Scientist: The target is 2-oxo-4-hydroxy-4-carboxy-5-ureidoimidazoline decarboxylase from unclassified Chloroflexota.

Target: MLSPGRAGPGDRHRREIPRAAPRHSVRCDELPGIVSAAARDDLAAIFERAPALAERVSGSDTASIVASARSELARMTEAERIAVLNAHPRIGADPASLSALSRREQGDAAETTTLGELATLNDEYERRFGFRFVVFVASRSKAEIVPVLRERLRRTREQELTSGIEEFLGIARDRLQRSGR

Starting nanobody, numbered sequentially: EVQLVESGGGLVQAGGSLRLFCAASGFTFSRSDFAWLRQAPGKRREWVAYINRFSVAVYADSVRDRFTISRDNAKNTVSLQMNSLKPEDTAIYFCAALEEPDDSEYYGAGGTYHWGQGTQVTVSS

This is the structural model for those sequences.
């Protein structure tokens, strides 16, 4: 026995001290560092289901989860980081095809000219760098992203891989903050 | 139904070469990105090489300059030429695809990753 009281949302014996009847039943999702299948699925959505990321990430709040994701991405090969970036939809994608989180971030409306420019620039970016352009849009319109994409096309491939990963993490941070973490 | 079938694995002496092939069906090949991954005994699966729809290739540092990924859109195949093989290249090699939807009005909303069953490569000293 092995359970002195512990600080936690629901735990056992060690002080935990759950309630009423003492027992050794502690749900897995109530232990520090243990994540339920439902919580892991929510985390996968935060990361736009990028391959092999959510199952490696730990942490209980936004800062720790983002730090854990940054650490995992740093241990990935370049090809693995590119697969992570490519999980994100392109800016200007058809709203009907976006995940709910991506739709919230990109919004619905844009002029046909802007969408055409973004399509052309996304193709140019991918042809040049070999991975998708990822940007945390925040409160900007799609039209305001066009000059951002043009400027990032002027940078080196190494700069853009770094920027893409930082933007990916910025999106994840924002999603986590909105989820109340 | 998406299928990725790898072939070309086998036993080879260190310093030798092998060429792996991945035959793809069930989705629009030319709009998709592909990768080769490998998994050695007791290790995590690692991404080895990636090739996008514009044939731009990216490699892990450990295989750069020794391995070449290529795609043939006419034959719906991806290949991995592996030269100067080392014992640490011993692994099961998997083909992966990032499928893009085949909708003419659809503008790249992200895809679904699919995996093959793998082919064994063994490099003896």
């Amino acid at each position: 026995m092995l359970s002195p009281g512990r600080a936690g949302p629901g735990d056992r014996h060690r002080r935990e001290i759950p309630r009423a009847a003492p027992r050794h039943s502690v749900r897995c999702d109530e232990l520090p560092g243990i994540v339920s299948a439902a919580a892991r699925d929510d985390l996968a959505a935060i990361f736009e289901r990028a391959p092999a990321l959510a199952e490696r990430v730990s942490g209980s709040d936004t800062a720790s989860i983002v730090a854990s994701a940054r650490s995992e991405l740093a241990r990935m090969t370049e090809a693995e980081r590119i697969a992570v970036l490519n999980a994100h939809p392109r800016i200007g994608a058809d709203p009907a095809s976006l995940s709910a989180l991506s739709r919230r971030e990109q919004g619905d409306a844009a002029e046909t000219t802007t969408l055409g420019e973004l399509a052309t620039l996304n193709d140019e970016y991918e042809r040049r760098f070999g991975f998708r352009f990822v940007v945390f849009v925040a409160s900007r319109s799609k039209a305001e992203i066009v000059p951002v994409l043009r400027e990032r096309l002027r940078r080196t491939r190494e700069q853009e891989l770094t920027s893409g990963i930082e933007e990916f993490l910025g999106i994840a941070r924002d999603r986590l903050q909105r989820s109340g973490r | 139904e998406v299928q990725l079938v790898e072939s070309g694995g086998g036993l080879v002496q260190a310093g030798g070469s092998l060429r792996l092939f991945c035959a793809a069906s069930g989705f629009t090949f030319s709009r998709s990105d592909f990768a080769w991954l490998r998994q050695a005994p007791g290790k995590r699966r690692e991404w080895v090489a990636y090739i996008n729809r514009f044939s731009v290739a990216v490699y892990a540092d450990s295989v750069r300059d020794r391995f070449t990924i290529s795609r043939d859109n006419a034959k719906n195949t991806v290949s991995l030429q592996m030269n100067s093989l080392k014992p640490e290249d011993t692994a099961i090699y998997f083909c992966a695809a990032l499928e893009e939807p085949d909708d003419s009005e659809y503008y790249g909303a992200g895809g679904t990753y699919h995996w093959g069953q793998g082919t064994q490569v063994t490099v003896s000293s």

All structures and binding effects here are predictions, not measurements.

The first mutant changes binder Tyr50 to Ser in CDR2, plus Tyr107 to Trp and Gly110 to Glu in CDR3. Only Tyr50 has firm contacts, packing against target Ile82 and hydrogen-bonding to Asn86. Does complementarity improve?

Colleague: No, predicted binding worsens, so the start remains our template. The binder shifts, Trp107 reaches target Ile91, Leu118 and Lys142, and Glu110 pairs with target Arg49 and Arg175. Glu110 also approaches target Glu48, whose like charge may offset those gains.

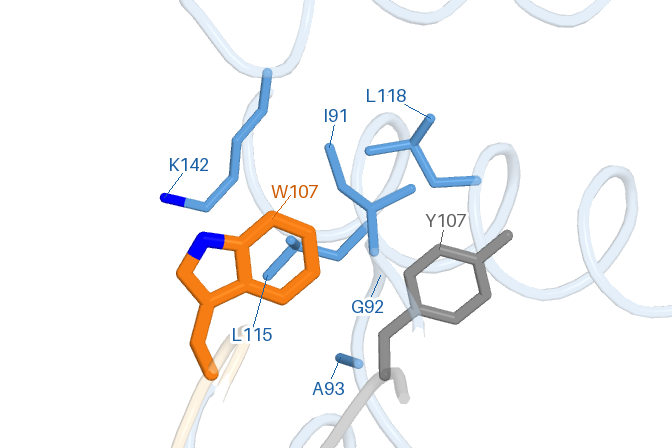
Tyr107 to Trp near target Ile91, Leu118 and Lys142, overlaid on the new pose, with the old side chain gray, the new orange and the target blue. Dashes in these pictures mark polar contacts in a single prediction; the discussion ignores those that don't recur across predictions.

Scientist: Phe54 in CDR2 lies against target Asp123, Glu126 and Arg127, while Tyr106 in CDR3 grazes target Ser97. Do Phe54 to Asn and Tyr106 to Thr weaken or strengthen binding?

Colleague: They weaken predicted binding greatly, and no reliable pose emerges. Losing Phe54's broad packing surface is a plausible cause.

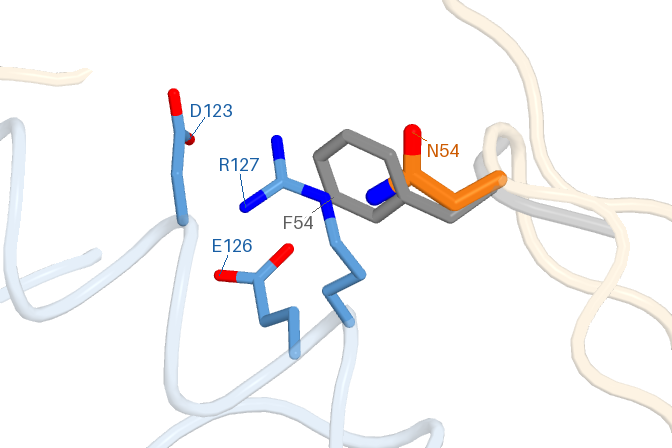
Phe54 to Asn, overlaid on the template's pose, near target Asp123, Glu126 and Arg127.

Scientist: With Tyr50 to His and Gly108 to Arg, how would the binder fare? Tyr50 meets target Ile82 and Asn86, and Gly108 shares a backbone hydrogen bond with target Arg90.

Colleague: Better, by prediction, and this becomes the template. In a shifted pose, His50 hydrogen-bonds to target Ala79's backbone and packs against Ala79, Ile82 and Ala83. Arg108 forms a salt bridge with target Asp94. Either could explain the gain.

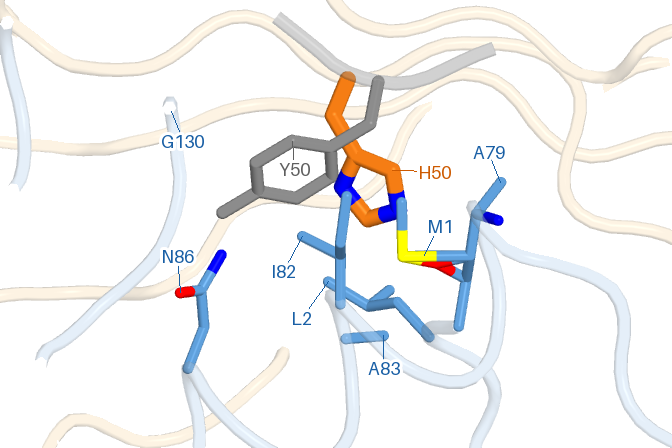
Tyr50 to His near target Ala79, Ile82, Ala83 and Asn86.

Scientist: Do Val58 to Tyr, Glu100 to Lys and Arg108 to Leu tend to improve or spoil binding? Val58 in CDR2 touches target Ile82. In CDR3, Glu100 pairs with target Arg90 and Arg132, and Arg108 with target Asp94.

Colleague: They are predicted to spoil it badly, leaving no dependable pose. Lysine would face two arginines, probably replacing attraction with repulsion.

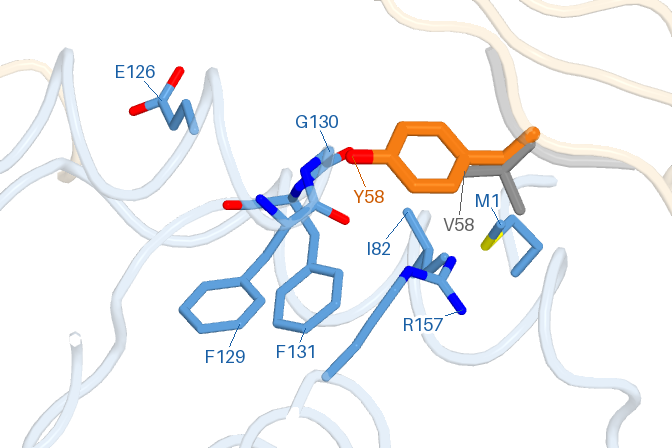
Val58 to Tyr, overlaid on the template's pose, near target Ile82, Phe129 and Arg157.

Scientist: Do His50 to Tyr, Val58 to Ser and Ala109 to Gly improve the fit? His50 covers target Ala79, Ile82 and Ala83, Val58 touches Ile82, and Ala109 only brushes the target.

Colleague: Yes, modelled binding improves greatly, giving a new template. Tyr50 keeps that packing, and Tyr50, Ser58 and the Gly109 backbone hydrogen-bond to target Asn86, Arg157 and Ser97, respectively. The pose shifts, bringing binder Asp33 to Asn86 and framework Glu46 and Trp47 to target Thr77. The added hydrogen bonds probably help together.

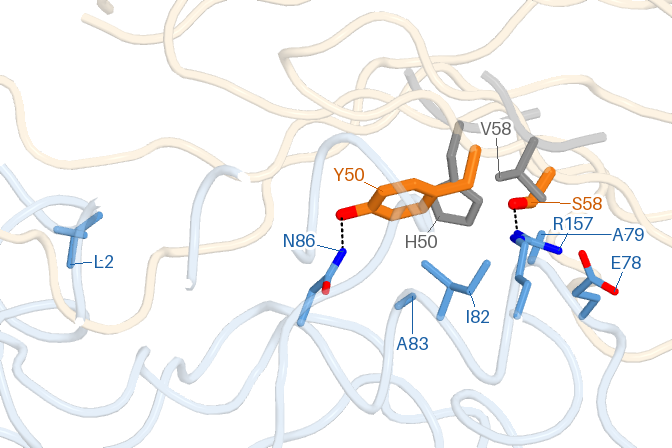
His50 to Tyr and Val58 to Ser near target Glu78, Ile82, Asn86 and Arg157.

Scientist: Tyr50 bonds to target Asn86 again, and binder Ala57 skims target Arg157. Do Tyr50 to Phe and Ala57 to Leu strengthen binding or weaken it?

Colleague: Computed binding weakens sharply. Phe50, lacking the hydroxyl, retains only target Ile82, and Leu57 finds no lasting partner. The binder shifts and loses framework contacts with target Glu72 and Thr77, which may contribute.

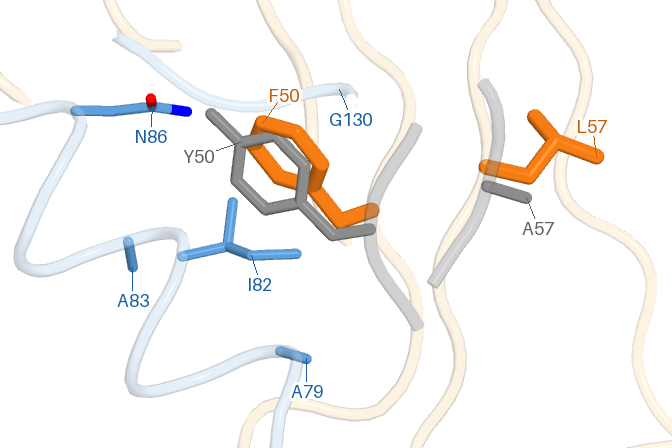
Tyr50 to Phe and Ala57 to Leu, with target Ile82 and Asn86.

Scientist: How would Ser58 to Tyr with Tyr106 to Ile compare with the template? Ser58 contacts target Glu78 and Arg157, while Tyr106 just reaches target Ala119.

Colleague: Likely far worse. Tyr58 packs extensively and hydrogen-bonds to target Phe129 and Arg157, while Ile106 grazes target Asp94. However, other binder contacts with target Asn86, Glu72 and Thr77 disappear, perhaps the price of accommodating the ring.

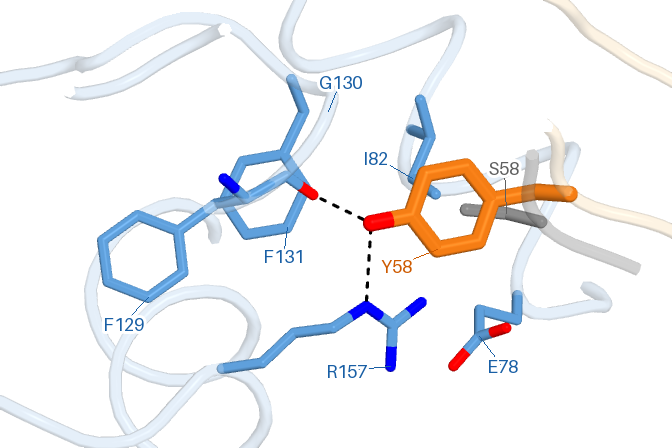
Ser58 to Tyr near target Ile82, Phe129, Gly130 and Arg157.

Scientist: Would Tyr107 to Ser, Arg108 to Gly and Tyr113 to Trp, all in CDR3, help or harm? Tyr107 rests on target Gly92, Ala93 and Ala119, Arg108 now makes only glancing contacts, and Tyr113 meets target Pro51 and Ala83.

Colleague: They help predicted binding, and this mutant becomes the template. Ser107 hydrogen-bonds to target Gly92 and Asn122, Gly108 bonds to target Arg90, and Trp113 keeps only target Pro51. Smaller residues may let the two loops' backbones meet.

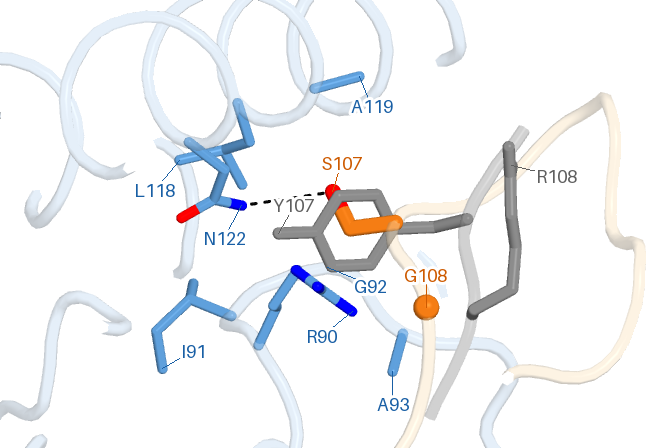
Tyr107 to Ser and Arg108 to Gly near target Arg90, Gly92 and Asn122.

Scientist: Glu100 bridges target Arg90 and Arg132, and Trp113 sits on target Pro51. Do Glu100 to Asp and Trp113 to Phe improve complementarity?

Colleague: No, expected binding worsens. The pose shifts and Phe113 touches target Pro51 and Ala83, but Asp100 pairs only with target Arg132. Aspartate may be too short to span both arginines.

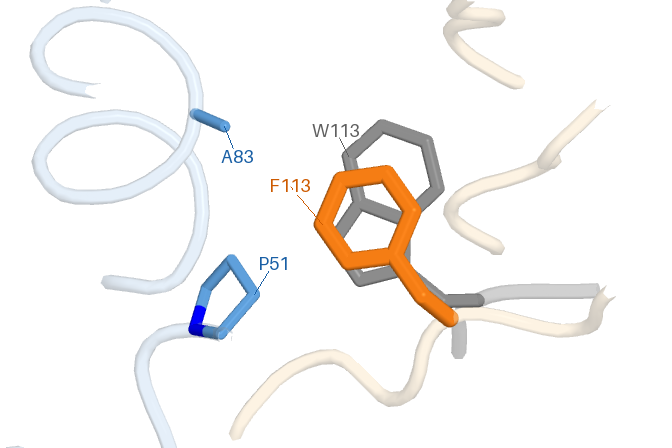
Trp113 to Phe near target Pro51 and Ala83.

Scientist: Do Ser55 to Gly, Ser58 to Gly and Glu100 to Asp weaken or strengthen binding? Ser55 in CDR2 has no stable partner, Ser58 meets target Glu78 and Arg157, and Glu100 holds both arginines.

Colleague: They greatly weaken it in the model, and the binder docks differently. Neither glycine makes a lasting contact, and Asp100 reaches only target Arg90, again suggesting that length matters.

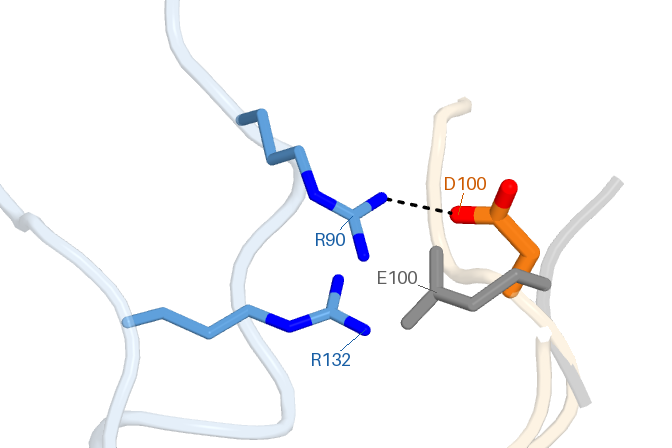
Glu100 to Asp, with the old binder overlaid on the new pose, near target Arg90 and Arg132.

Scientist: Suppose the binder carries Asp33 to Asn in CDR1, with Tyr50 to Phe and Val56 to Asp. Asp33 and Tyr50 hydrogen-bond to target Asn86, and Val56 lies against target Gly130. How does it fare?

Colleague: Likely far worse, with no trustworthy pose. Disturbing both partners of Asn86 while putting charge into a nonpolar contact could be responsible.

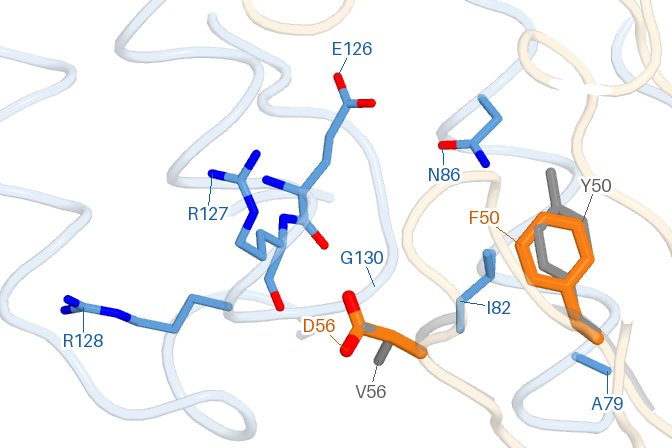
Tyr50 to Phe and Val56 to Asp, overlaid on the template's pose, near target Asn86 and Gly130.

Scientist: Do Ser58 to Ala, Glu100 to Asp and Gly108 to Trp improve or spoil binding? Ser58 bonds to target Arg157, Glu100 to target Arg90 and Arg132, and Gly108 to Arg90.

Colleague: They severely spoil predicted binding. In a shifted pose, Ala58 loses the hydrogen bond, Asp100 holds only Arg90, and Trp108's backbone bonds to target Arg49 instead. These losses probably add up.

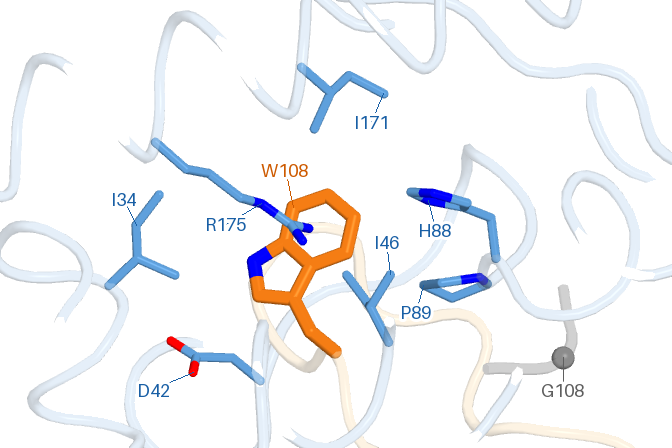
Gly108 to Trp, with the old binder overlaid on the new pose, near target Ile46, His88 and Pro89.

Scientist: Is the fit better with Tyr50 to Ala, Ser58 to Gly and Tyr106 to Thr? Tyr50 and Ser58 bond to target Asn86 and Arg157, and Tyr106 now covers target Ala93, Asp94, Pro95 and Leu115.

Colleague: No, predicted binding is about unchanged, and the template stays. Ala50 touches target Ala79, while the other two hardly engage. As the pose shifts, binder Leu98, Gly111 and Trp113 gain contacts with target Asn86, Ala87 and Ala83, possibly compensating.

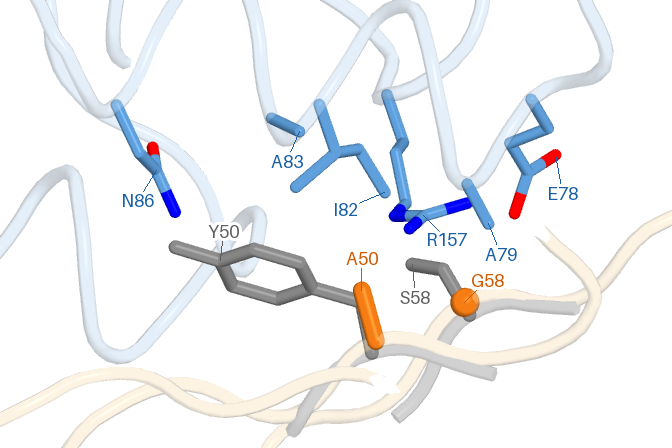
Tyr50 to Ala and Ser58 to Gly near target Ala79, Asn86 and Arg157.

Scientist: Ser58 adjoins target Glu78 and Arg157, and Tyr106 covers the target loop around Pro95. Do Ser58 to Arg and Tyr106 to Ser strengthen or weaken binding?

Colleague: Modelled binding is far weaker, without a credible pose. Arginine might crowd the site or repel target Arg157.

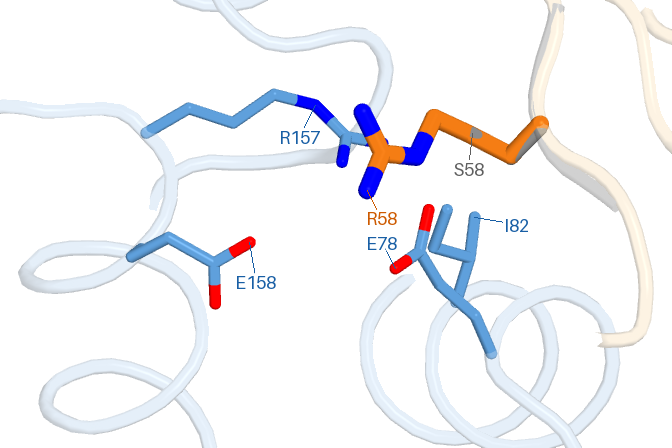
Ser58 to Arg, overlaid on the template's pose, near target Glu78 and Arg157.

Scientist: How would Asp33 to Tyr with Trp113 to Leu fare? Asp33 bonds to target Asn86, and Trp113 rests on target Pro51.

Colleague: Likely far worse than the template. No pose is certain enough to explain why, though tyrosine may be too bulky beside Asn86.

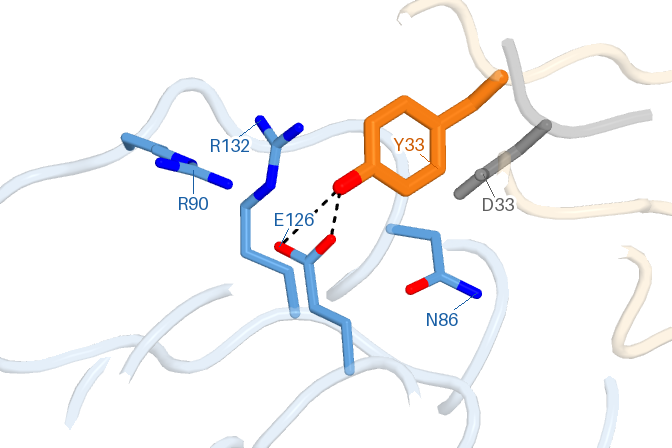
Asp33 to Tyr near target Asn86, Arg90, Glu126 and Arg132.

Scientist: Which design ranks highest overall?

Colleague: The current template, predicted to bind far better than the start. Its net mutations are Val58 to Ser, Tyr107 to Ser, Ala109 to Gly and Tyr113 to Trp.

Its sequence: EVQLVESGGGLVQAGGSLRLFCAASGFTFSRSDFAWLRQAPGKRREWVAYINRFSVASYADSVRDRFTISRDNAKNTVSLQMNSLKPEDTAIYFCAALEEPDDSEYSGGGGTWHWGQGTQVTVSS

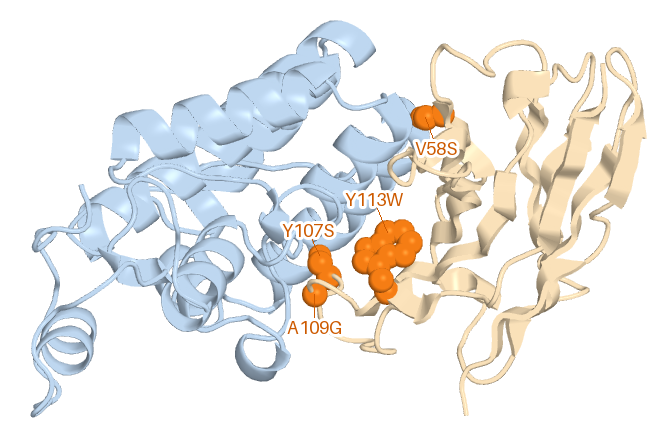
The final complex, with the target pale blue, the binder pale orange and side chains differing from the start as orange spheres.

Scientist: What does this target want from a binder?

Colleague: The predictions favor Glu100 spanning target Arg90 and Arg132, small residues at binder positions 107 to 109 making backbone hydrogen bonds, and Ser58 reaching target Arg157. Binder Asp33 and Tyr50 engage target Asn86, although some combinations tolerate histidine or alanine at 50. Binder Trp47, Phe54, Tyr106 and Trp113 supply aromatic packing.

They disfavor shortening Glu100 or reversing its charge, bulk at binder position 58, and phenylalanine at 50. Every mutant combines mutations, so each single-position preference remains an inference.